The target was a DUF1987 domain-containing protein from a Bacteroidota bacterium, possibly a single domain of it, with this sequence: MDIYHTEPSRHKPGFLLDPFKPCVRFYGNSFPEDAVSFFLPVIQWLKTFYEQCDIHLKKGNSLDVEFRLSYMNTSSQRAFLEIFSILKQIQQKGLTVAIRWYYEKGDSRMLECGQELSSIAGVEMQFYEEEE

The starting binder was a 93-residue minibinder: GIKKYRAILTYEGKEYVFDVEIDENGKIVKRSEAPEDIEMGAWIDDGKAYFYAMDDNGKLLVYDIEKQEFDPNMSNRSRRFLEKDVKVEVIEL

Here is the predicted structure of the unmutated complex.
């Protein structure tokens, strides 16, 4: 597995997918014109990680997942729901998955979005308020 | 048929106009060039057309063209951006 890192653009979030630490991070604004195509390699990376995560179980590693998003359109929210579904499967294999959802102070909509995703996917996460 | 919209954004005392044409399948088939001093555009998400504007500080507004309302997915910080000297009007041409 390889490290995938991309910087955010106007419409697309930045992400870091690191199979060695391991960690998964998303940040910025997410409103790609084709969310399915944009998120497909992230989803495939996570599925491969699911298949190969026994090495991390043996080492006692945990997967560190971090969200710092300022906007998500509806199609991105669907893609993130699929991502959380895979994270749940990774947890069910016995790997600790630590999920942190950062939201800006006063951003009740972003907090609510994280809470909705957590509830639907059945995945616990920690919420952190950041100053503007 | 093709539906034609004009978004009129007032921001910091300046008026911006952005035109878009959307076909019967919900595809954007024509759009204005963006102004130099603010990022504006339109896109399709889940069969729905939206306008967006983003300032140099990365503040983002998103407006549902057909419902003529701001996108409920916008952050409260972005909505506070709109509560200042920001006004959006969308006209079907």
């Amino acid at each position: 597995m390889d490290i995938y890192h991309t910087e955010p653009s106007r419409h697309k979030p930045g992400f870091l997918l690191d199979p060695f630490k391991p960690c998964v991070r998303f940040y910025g604004n997410s409103f790609p014109e084709d969310a399915v195509s944009f998120f497909l390699p992230v989803i495939q990376w996570l599925k491969t990680f699911y298949e190969q995560c026994d090495i991390h179980l043996k080492k006692g590693n945990s997967l560190d997942v971090e969200f710092r998003l300022s906007y998500m359109n509806t199609s991105s929210q669907r893609a993130f729901l699929e991502i959380f579904s895979i994270l749940k499967q990774i947890q069910q294999k016995g790997l600790t998955v630590a999920i942190r959802w950062y939201y800006e102070k006063g951003d009740s909509r972003m907090l609510e979005c994280g809470q909705e995703l957590s509830s639907i996917a059945g995945v616990e996460m920690q919420f952190y308020e950041e100053e503007e | 048929g093709i539906k034609k919209y004009r978004a009129i954004l007032t921001y910091e005392g300046k008026e911006y106009v952005f035109d878009v044409e959307i076909d019967e399948n919900g595809k954007i088939v024509k759009r204005s060039e963006a102004p130099e001093d603010i990022e504006m555009g339109a896109w399709i998400d889940d069969g729905k057309a939206y306008f967006y504007a983003m300032d140099d500080n990365g503040k983002l507004l998103v407006y549902d063209i057909e419902k003529q309302e701001f996108d409920p997915n916008m952050s409260n910080r972005s909505r506070r951006f709109l509560e200042k000297d920001v006004k959006v009007e969308v006209i079907e041409l």

The site lay mostly on target loops carrying Arg10, His11, Asn29, Phe31, Glu33, Tyr71 and Asn73, together with helical Thr74, Ser75 and Arg78 and the acidic Glu104 and Glu132. All structures and binding effects described here were computed, and none was measured at the bench. Each mutant was made from and compared with the reference, the best design up to that point.

The first mutant combined A42M, D45E and Y52V in the binder's strands. Ala42 had grazed target Glu33, Asp45 had hydrogen-bonded to target Thr74 and Ser75, and Tyr52 had lain against target His11 and Phe31. With these substitutions, the predicted grip was weaker. No reliable pose emerged, so the cause stayed unresolved.

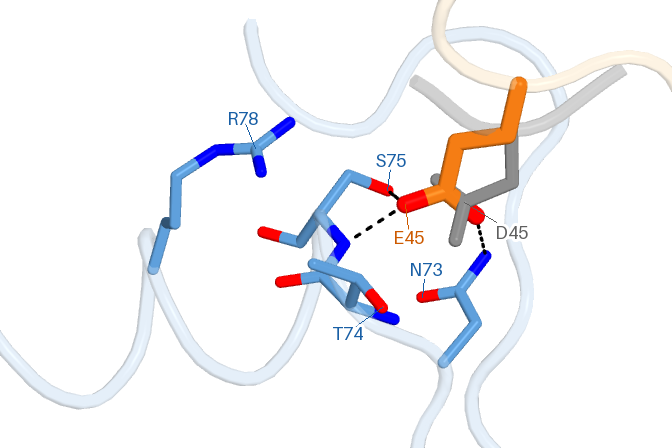
D45E beside target Asn73, Thr74, Ser75 and Arg78, with the old side chain gray, the new one orange and target residues blue. In every panel, a dashed line is a polar contact in that particular model; some don't hold up in repeat predictions, and the text doesn't count them.

Next came G58R, N73Q and R77D. Binder Gly58 had brushed target Asn29, binder Asn73 had hydrogen-bonded to target Gln77 and Arg109, and the binder's helical Arg77 had paired with target Glu104. The prediction marked the set as strongly affinity-reducing. Its placement was uncertain, although an aspartate facing target Glu104 and Glu132 could plausibly have been repelled.

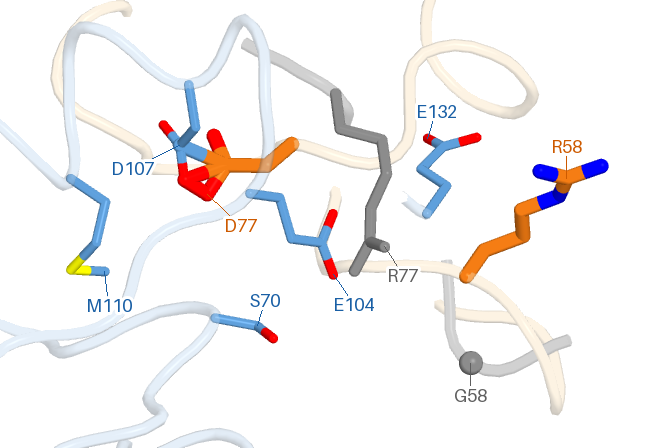
R77D and G58R with target Ser70, Glu104, Asp107, Met110 and Glu132.

D45N and N73A altered two hydrogen-bonding binder residues, Asp45 at target Thr74 and Ser75, and Asn73 at target Gln77 and Arg109. Per the model, binding moved sharply downward. There was no dependable pose, and either the lost charge or the lost amide might have been responsible.

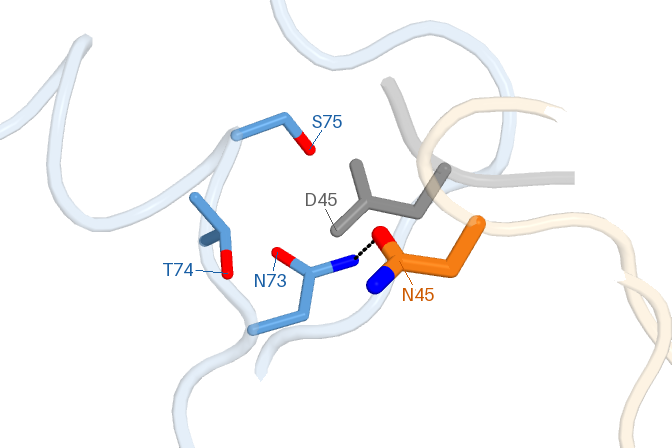
D45N with target Asn73, Thr74 and Ser75.

Consider D46I, which replaced a binder loop aspartate salt-bridged to target Arg78. It helped predicted binding, and this mutant became the reference. Ile46 nestled against target Thr74, Ser75 and Arg78, suggesting that covering the nonpolar parts of this helix was worth more than the charge pair.

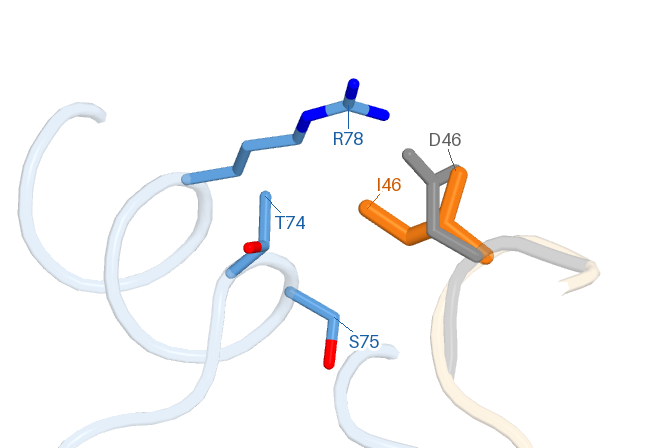
D46I with target Thr74, Ser75 and Arg78.

E39D shortened a binder loop residue that had formed a salt bridge with target Arg10. In the prediction it was probably indistinguishable from the reference, and it was not kept. Asp39 preserved both packing and bridge, so either acid apparently had enough reach.

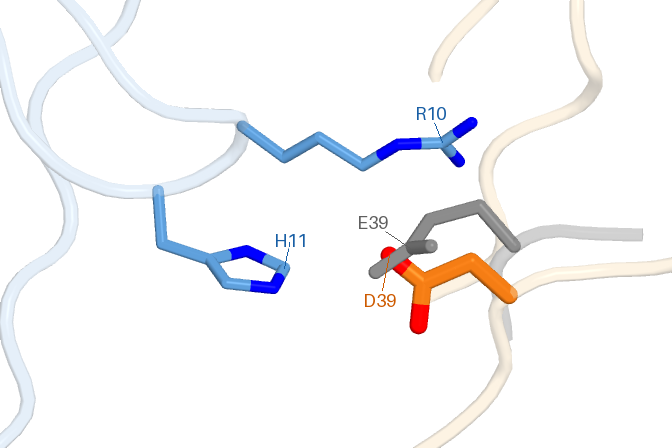
E39D with target Arg10 and His11.

W43E replaced a tryptophan on the binder's fourth strand that had rested on target Phe31 and Glu33. With it, the modelled grip was about the same, and the reference stood. Glu43 gave up that packing and sat near the like-charged target Glu33. The contacts did not explain this tolerance.

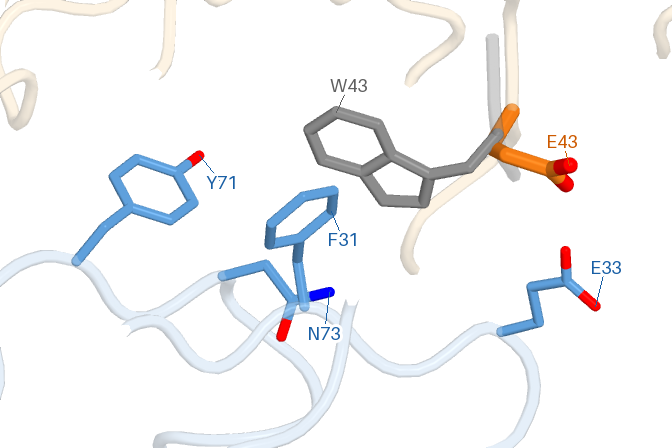
W43E with target Phe31, Glu33, Tyr71 and Asn73.

A42G and Y52H came together. Binder Ala42 had only skimmed target Glu33, whereas Tyr52 had hydrogen-bonded to target His11 and contacted target Phe31. The pair was computed to reduce affinity greatly, and no convincing complex formed. Losing the tyrosine was a likely cause, though glycine could also have loosened its strand.

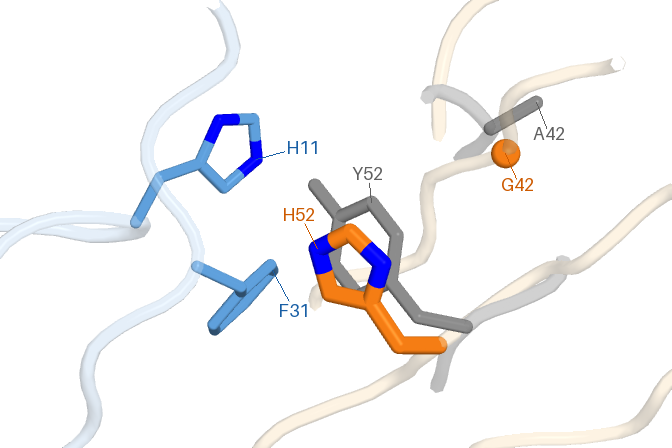
Y52H and A42G, laid onto the earlier design's pose, with target His11 and Phe31.

E39D returned alongside D45V and I46V. Binder Glu39 had paired with target Arg10, while Asp45 and Ile46 had met the target helix at Thr74 and Ser75. Modelled binding fell far below the reference, without a trustworthy pose. Since E39D alone had been neutral, suspicion fell on the valines, particularly Val45, whose side chain could not hydrogen-bond.

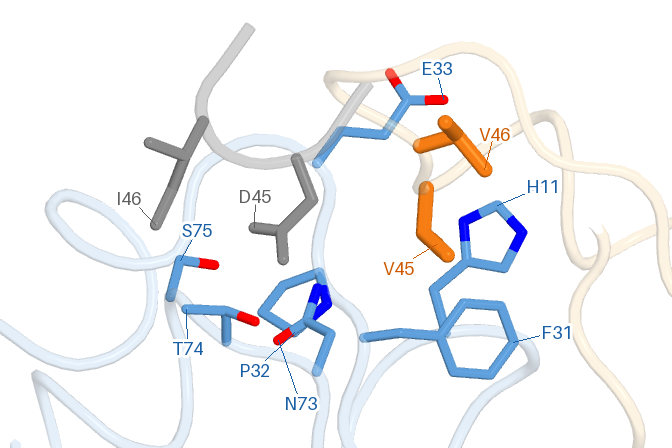
D45V and I46V, laid onto the earlier design's pose, with target residues including Phe31, Glu33, Asn73, Thr74 and Ser75.

Take D45T with M74F. Binder Asp45 had engaged the backbone of target Thr74 and Ser75, and the binder's loop residue Met74 had lightly touched target Tyr71 and Arg109. The pair hurt predicted binding badly. Thr45 kept a hydrogen bond to target Ser75 but lost the backbone bonds, and binder Phe74 leaned on target Tyr71. Binder Ser75 gained bonds to target Ser108 and Arg109, while binder Asn73 and Arg77 lost contacts. The gains apparently could not offset the losses.

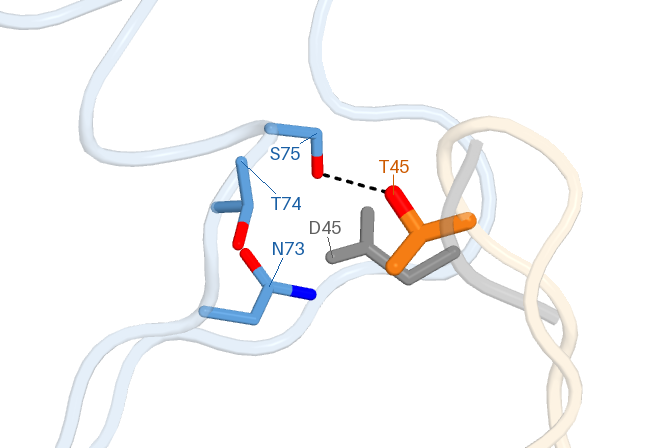
D45T with target Asn73, Thr74 and Ser75.

G58T and M74D changed two marginal binder contacts, Gly58 near target Asn29 and Met74 near target Tyr71 and Arg109. The model flagged this mutant as probably looser than the reference. Thr58 found no lasting partner, and Asp74 only grazed target Tyr71. Such small contact changes left the decline unexplained.

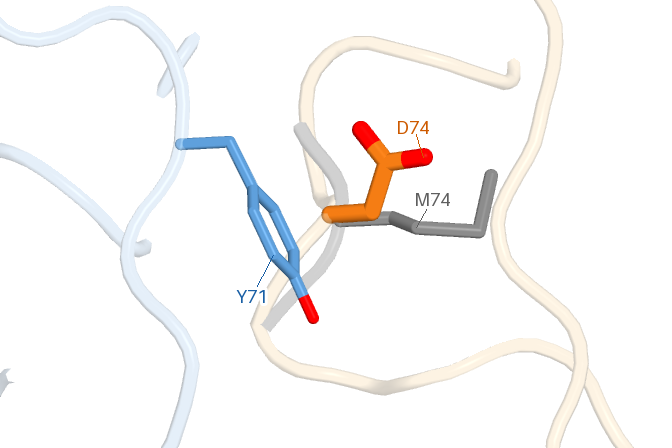
M74D with target Tyr71.

W43F and M54Q replaced two binder strand residues that had both pressed against target Phe31. With them, the binder was predicted to grip better, and both were carried forward. Phe43 stayed on target Phe31 but no longer met target Glu33, Gln54 brushed target Arg10 and Asn29, and binder Asp45 gained packing against target Thr74. The smaller ring may have let the surfaces settle, but neither substitution could be credited alone.

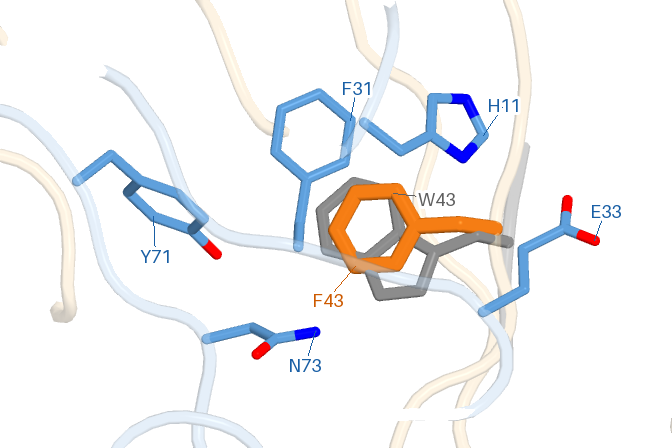
W43F with target His11, Phe31, Glu33, Tyr71 and Asn73.

M74K and R77K followed. In the new reference, binder Met74 lay on target Tyr71, and binder Arg77 hydrogen-bonded to the backbone of target Lys105. Computed binding moved steeply downward. Lys74 bonded to target Tyr71 through backbone and also to target Thr74, while Lys77 scarcely reached target Gly106. Despite new bonds to target Arg10, binder Asp71 and Asn73 lost interactions with target Tyr71, which suggested an unfavorable shift of the interface.

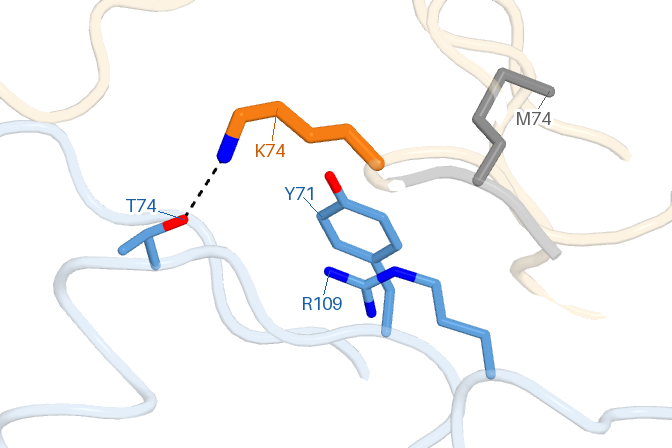
M74K with target Tyr71, Thr74 and Arg109, the old binder laid onto the new pose.

Then there was L60W, on the binder's sixth strand, where leucine had fitted against target Asn29, Phe31 and Tyr71. It severely hurt predicted binding. Trp60 retained only target Phe31, and binder Met74 came away from target Tyr71. The indole was probably too bulky for the space.

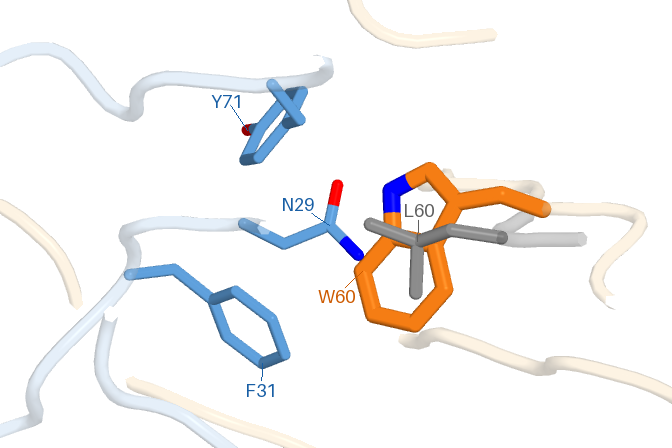
L60W with target Asn29, Phe31 and Tyr71.

E39L and D45P removed two binder carboxylates, one paired with target Arg10 and the other bonded to target Asn73, Thr74 and Ser75. This mutant was expected to be far looser than the reference, and it could not be placed reliably. Neither new side chain could supply those polar interactions, and proline may also have distorted the strand.

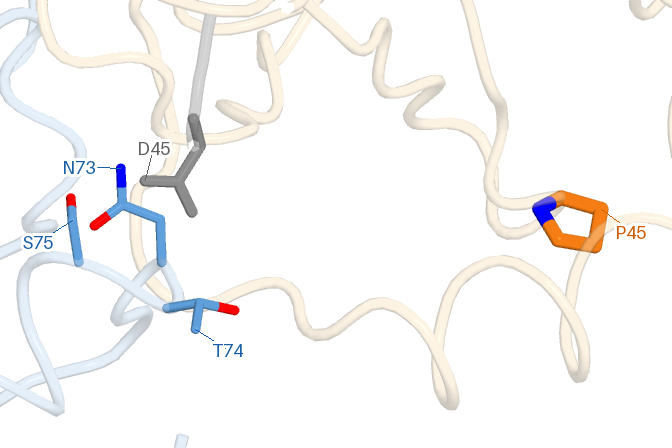
D45P, laid onto the earlier design's pose, with target Asn73, Thr74 and Ser75.

D45Y, I46Y and L60T involved two patches. Binder Asp45 and Ile46 had met the target helix around Ser75, and Leu60 had contacted target Asn29, Phe31 and Tyr71. With all three, the predicted grip was much worse. No pose was secure, so crowding by the tyrosines and poorer packing by threonine remained conjectures.

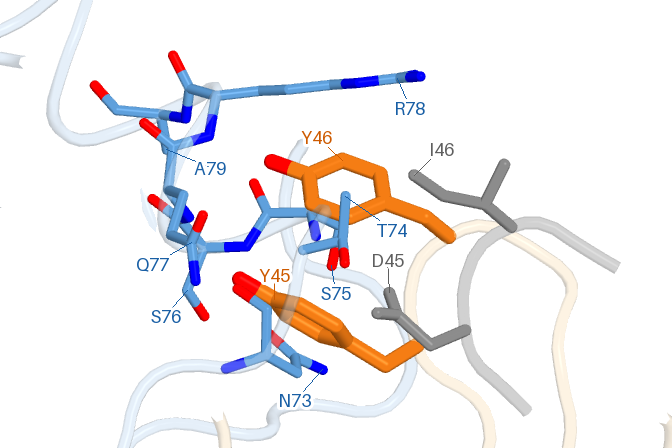
D45Y and I46Y, laid onto the earlier design's pose, with target Asn73 through Ala79.

Another mutant combined E39D, I44V and L82V. Binder Glu39 had paired with target Arg10, Ile44 had skimmed target Glu33, and helical Leu82 had made no persistent contact. The prediction classed the set as affinity-enhancing, and it became the reference. Asp39 kept the bridge, and neither valine gained contacts. Elsewhere, binder Gln54 hydrogen-bonded to target Asn29 and the Arg10 backbone, and the binder's Gly58 backbone bonded to target Asn29, while binder Asn73 lost contacts. A subtle repositioning seemed likely, and E39D, neutral alone, was probably not the sole cause.

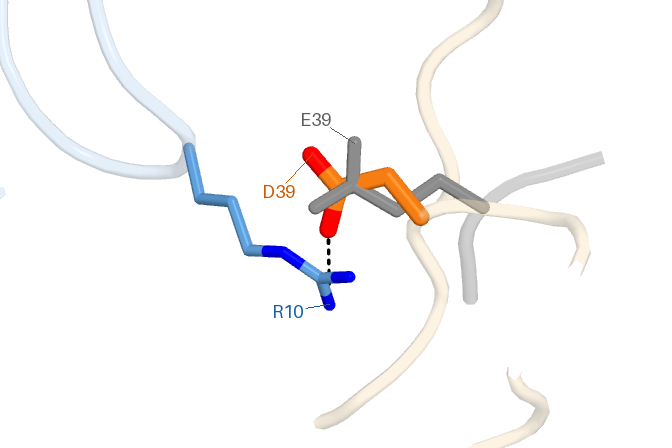
E39D with target Arg10.

F43N and L60I changed binder Phe43, which had rested on target Phe31, and Leu60, which had spanned target Asn29, Phe31 and Tyr71. Per the model, binding moved downward. Asn43 made only glancing contacts, and Ile60 no longer reached target Asn29. Because position 43 had earlier tolerated glutamate, the altered branching at 60 may have mattered, though the effects were not separated.

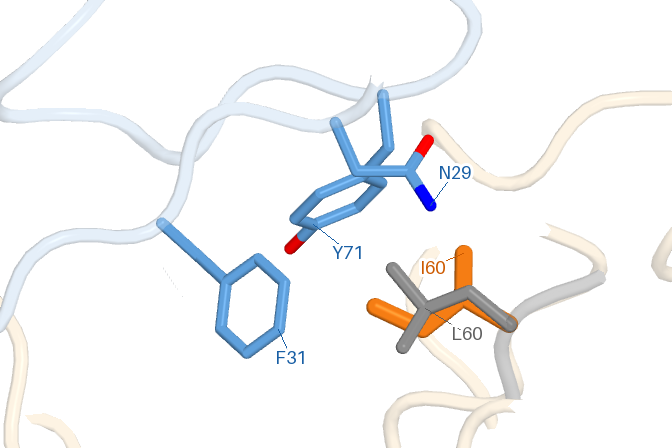
L60I with target Asn29, Phe31 and Tyr71.

The best design carried E39D, W43F, I44V, D46I, M54Q and L82V. It was predicted to bind far better than the start, with a confidently modelled interface, and had this sequence: GIKKYRAILTYEGKEYVFDVEIDENGKIVKRSEAPEDIDMGAFVDIGKAYFYAQDDNGKLLVYDIEKQEFDPNMSNRSRRFVEKDVKVEVIEL

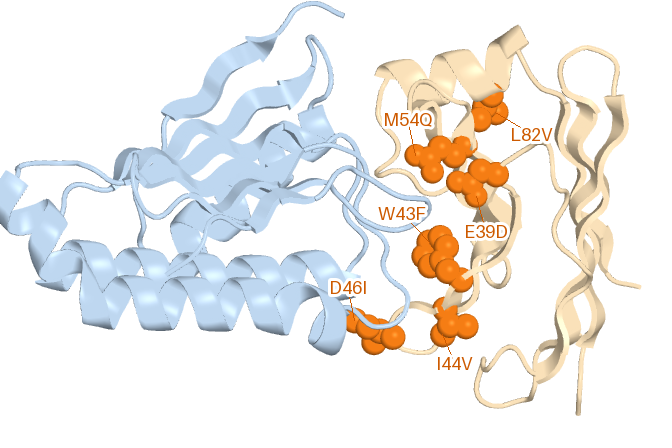
The whole final complex, with the target pale blue, the binder pale orange and side chains differing from the start as orange spheres.

Overall, the predictions favored an aspartate at binder position 45, bonded to target Asn73, Thr74 and Ser75. Every mutant replacing it fared worse, although each carried other substitutions. Beside it they preferred isoleucine to aspartate at 46. Around target Phe31 they favored leucine at 60, tyrosine at 52, and phenylalanine at 43 together with glutamine at 54. Either acid at 39 served target Arg10, and valines at 44 and 82 were favored only as a set with Asp39.

The best design also kept binder Val62 and Asp71 against target Tyr71, and binder Arg31, Arg77 and Arg80 opposite target Glu33, Glu104 and Glu132, though none of these was tested alone. The clearest thing to avoid was tryptophan's bulk at 60. On the weaker evidence of combined substitutions, the predictions also disfavored replacing binder Tyr52, Gly58, Asn73, Met74 or Arg77.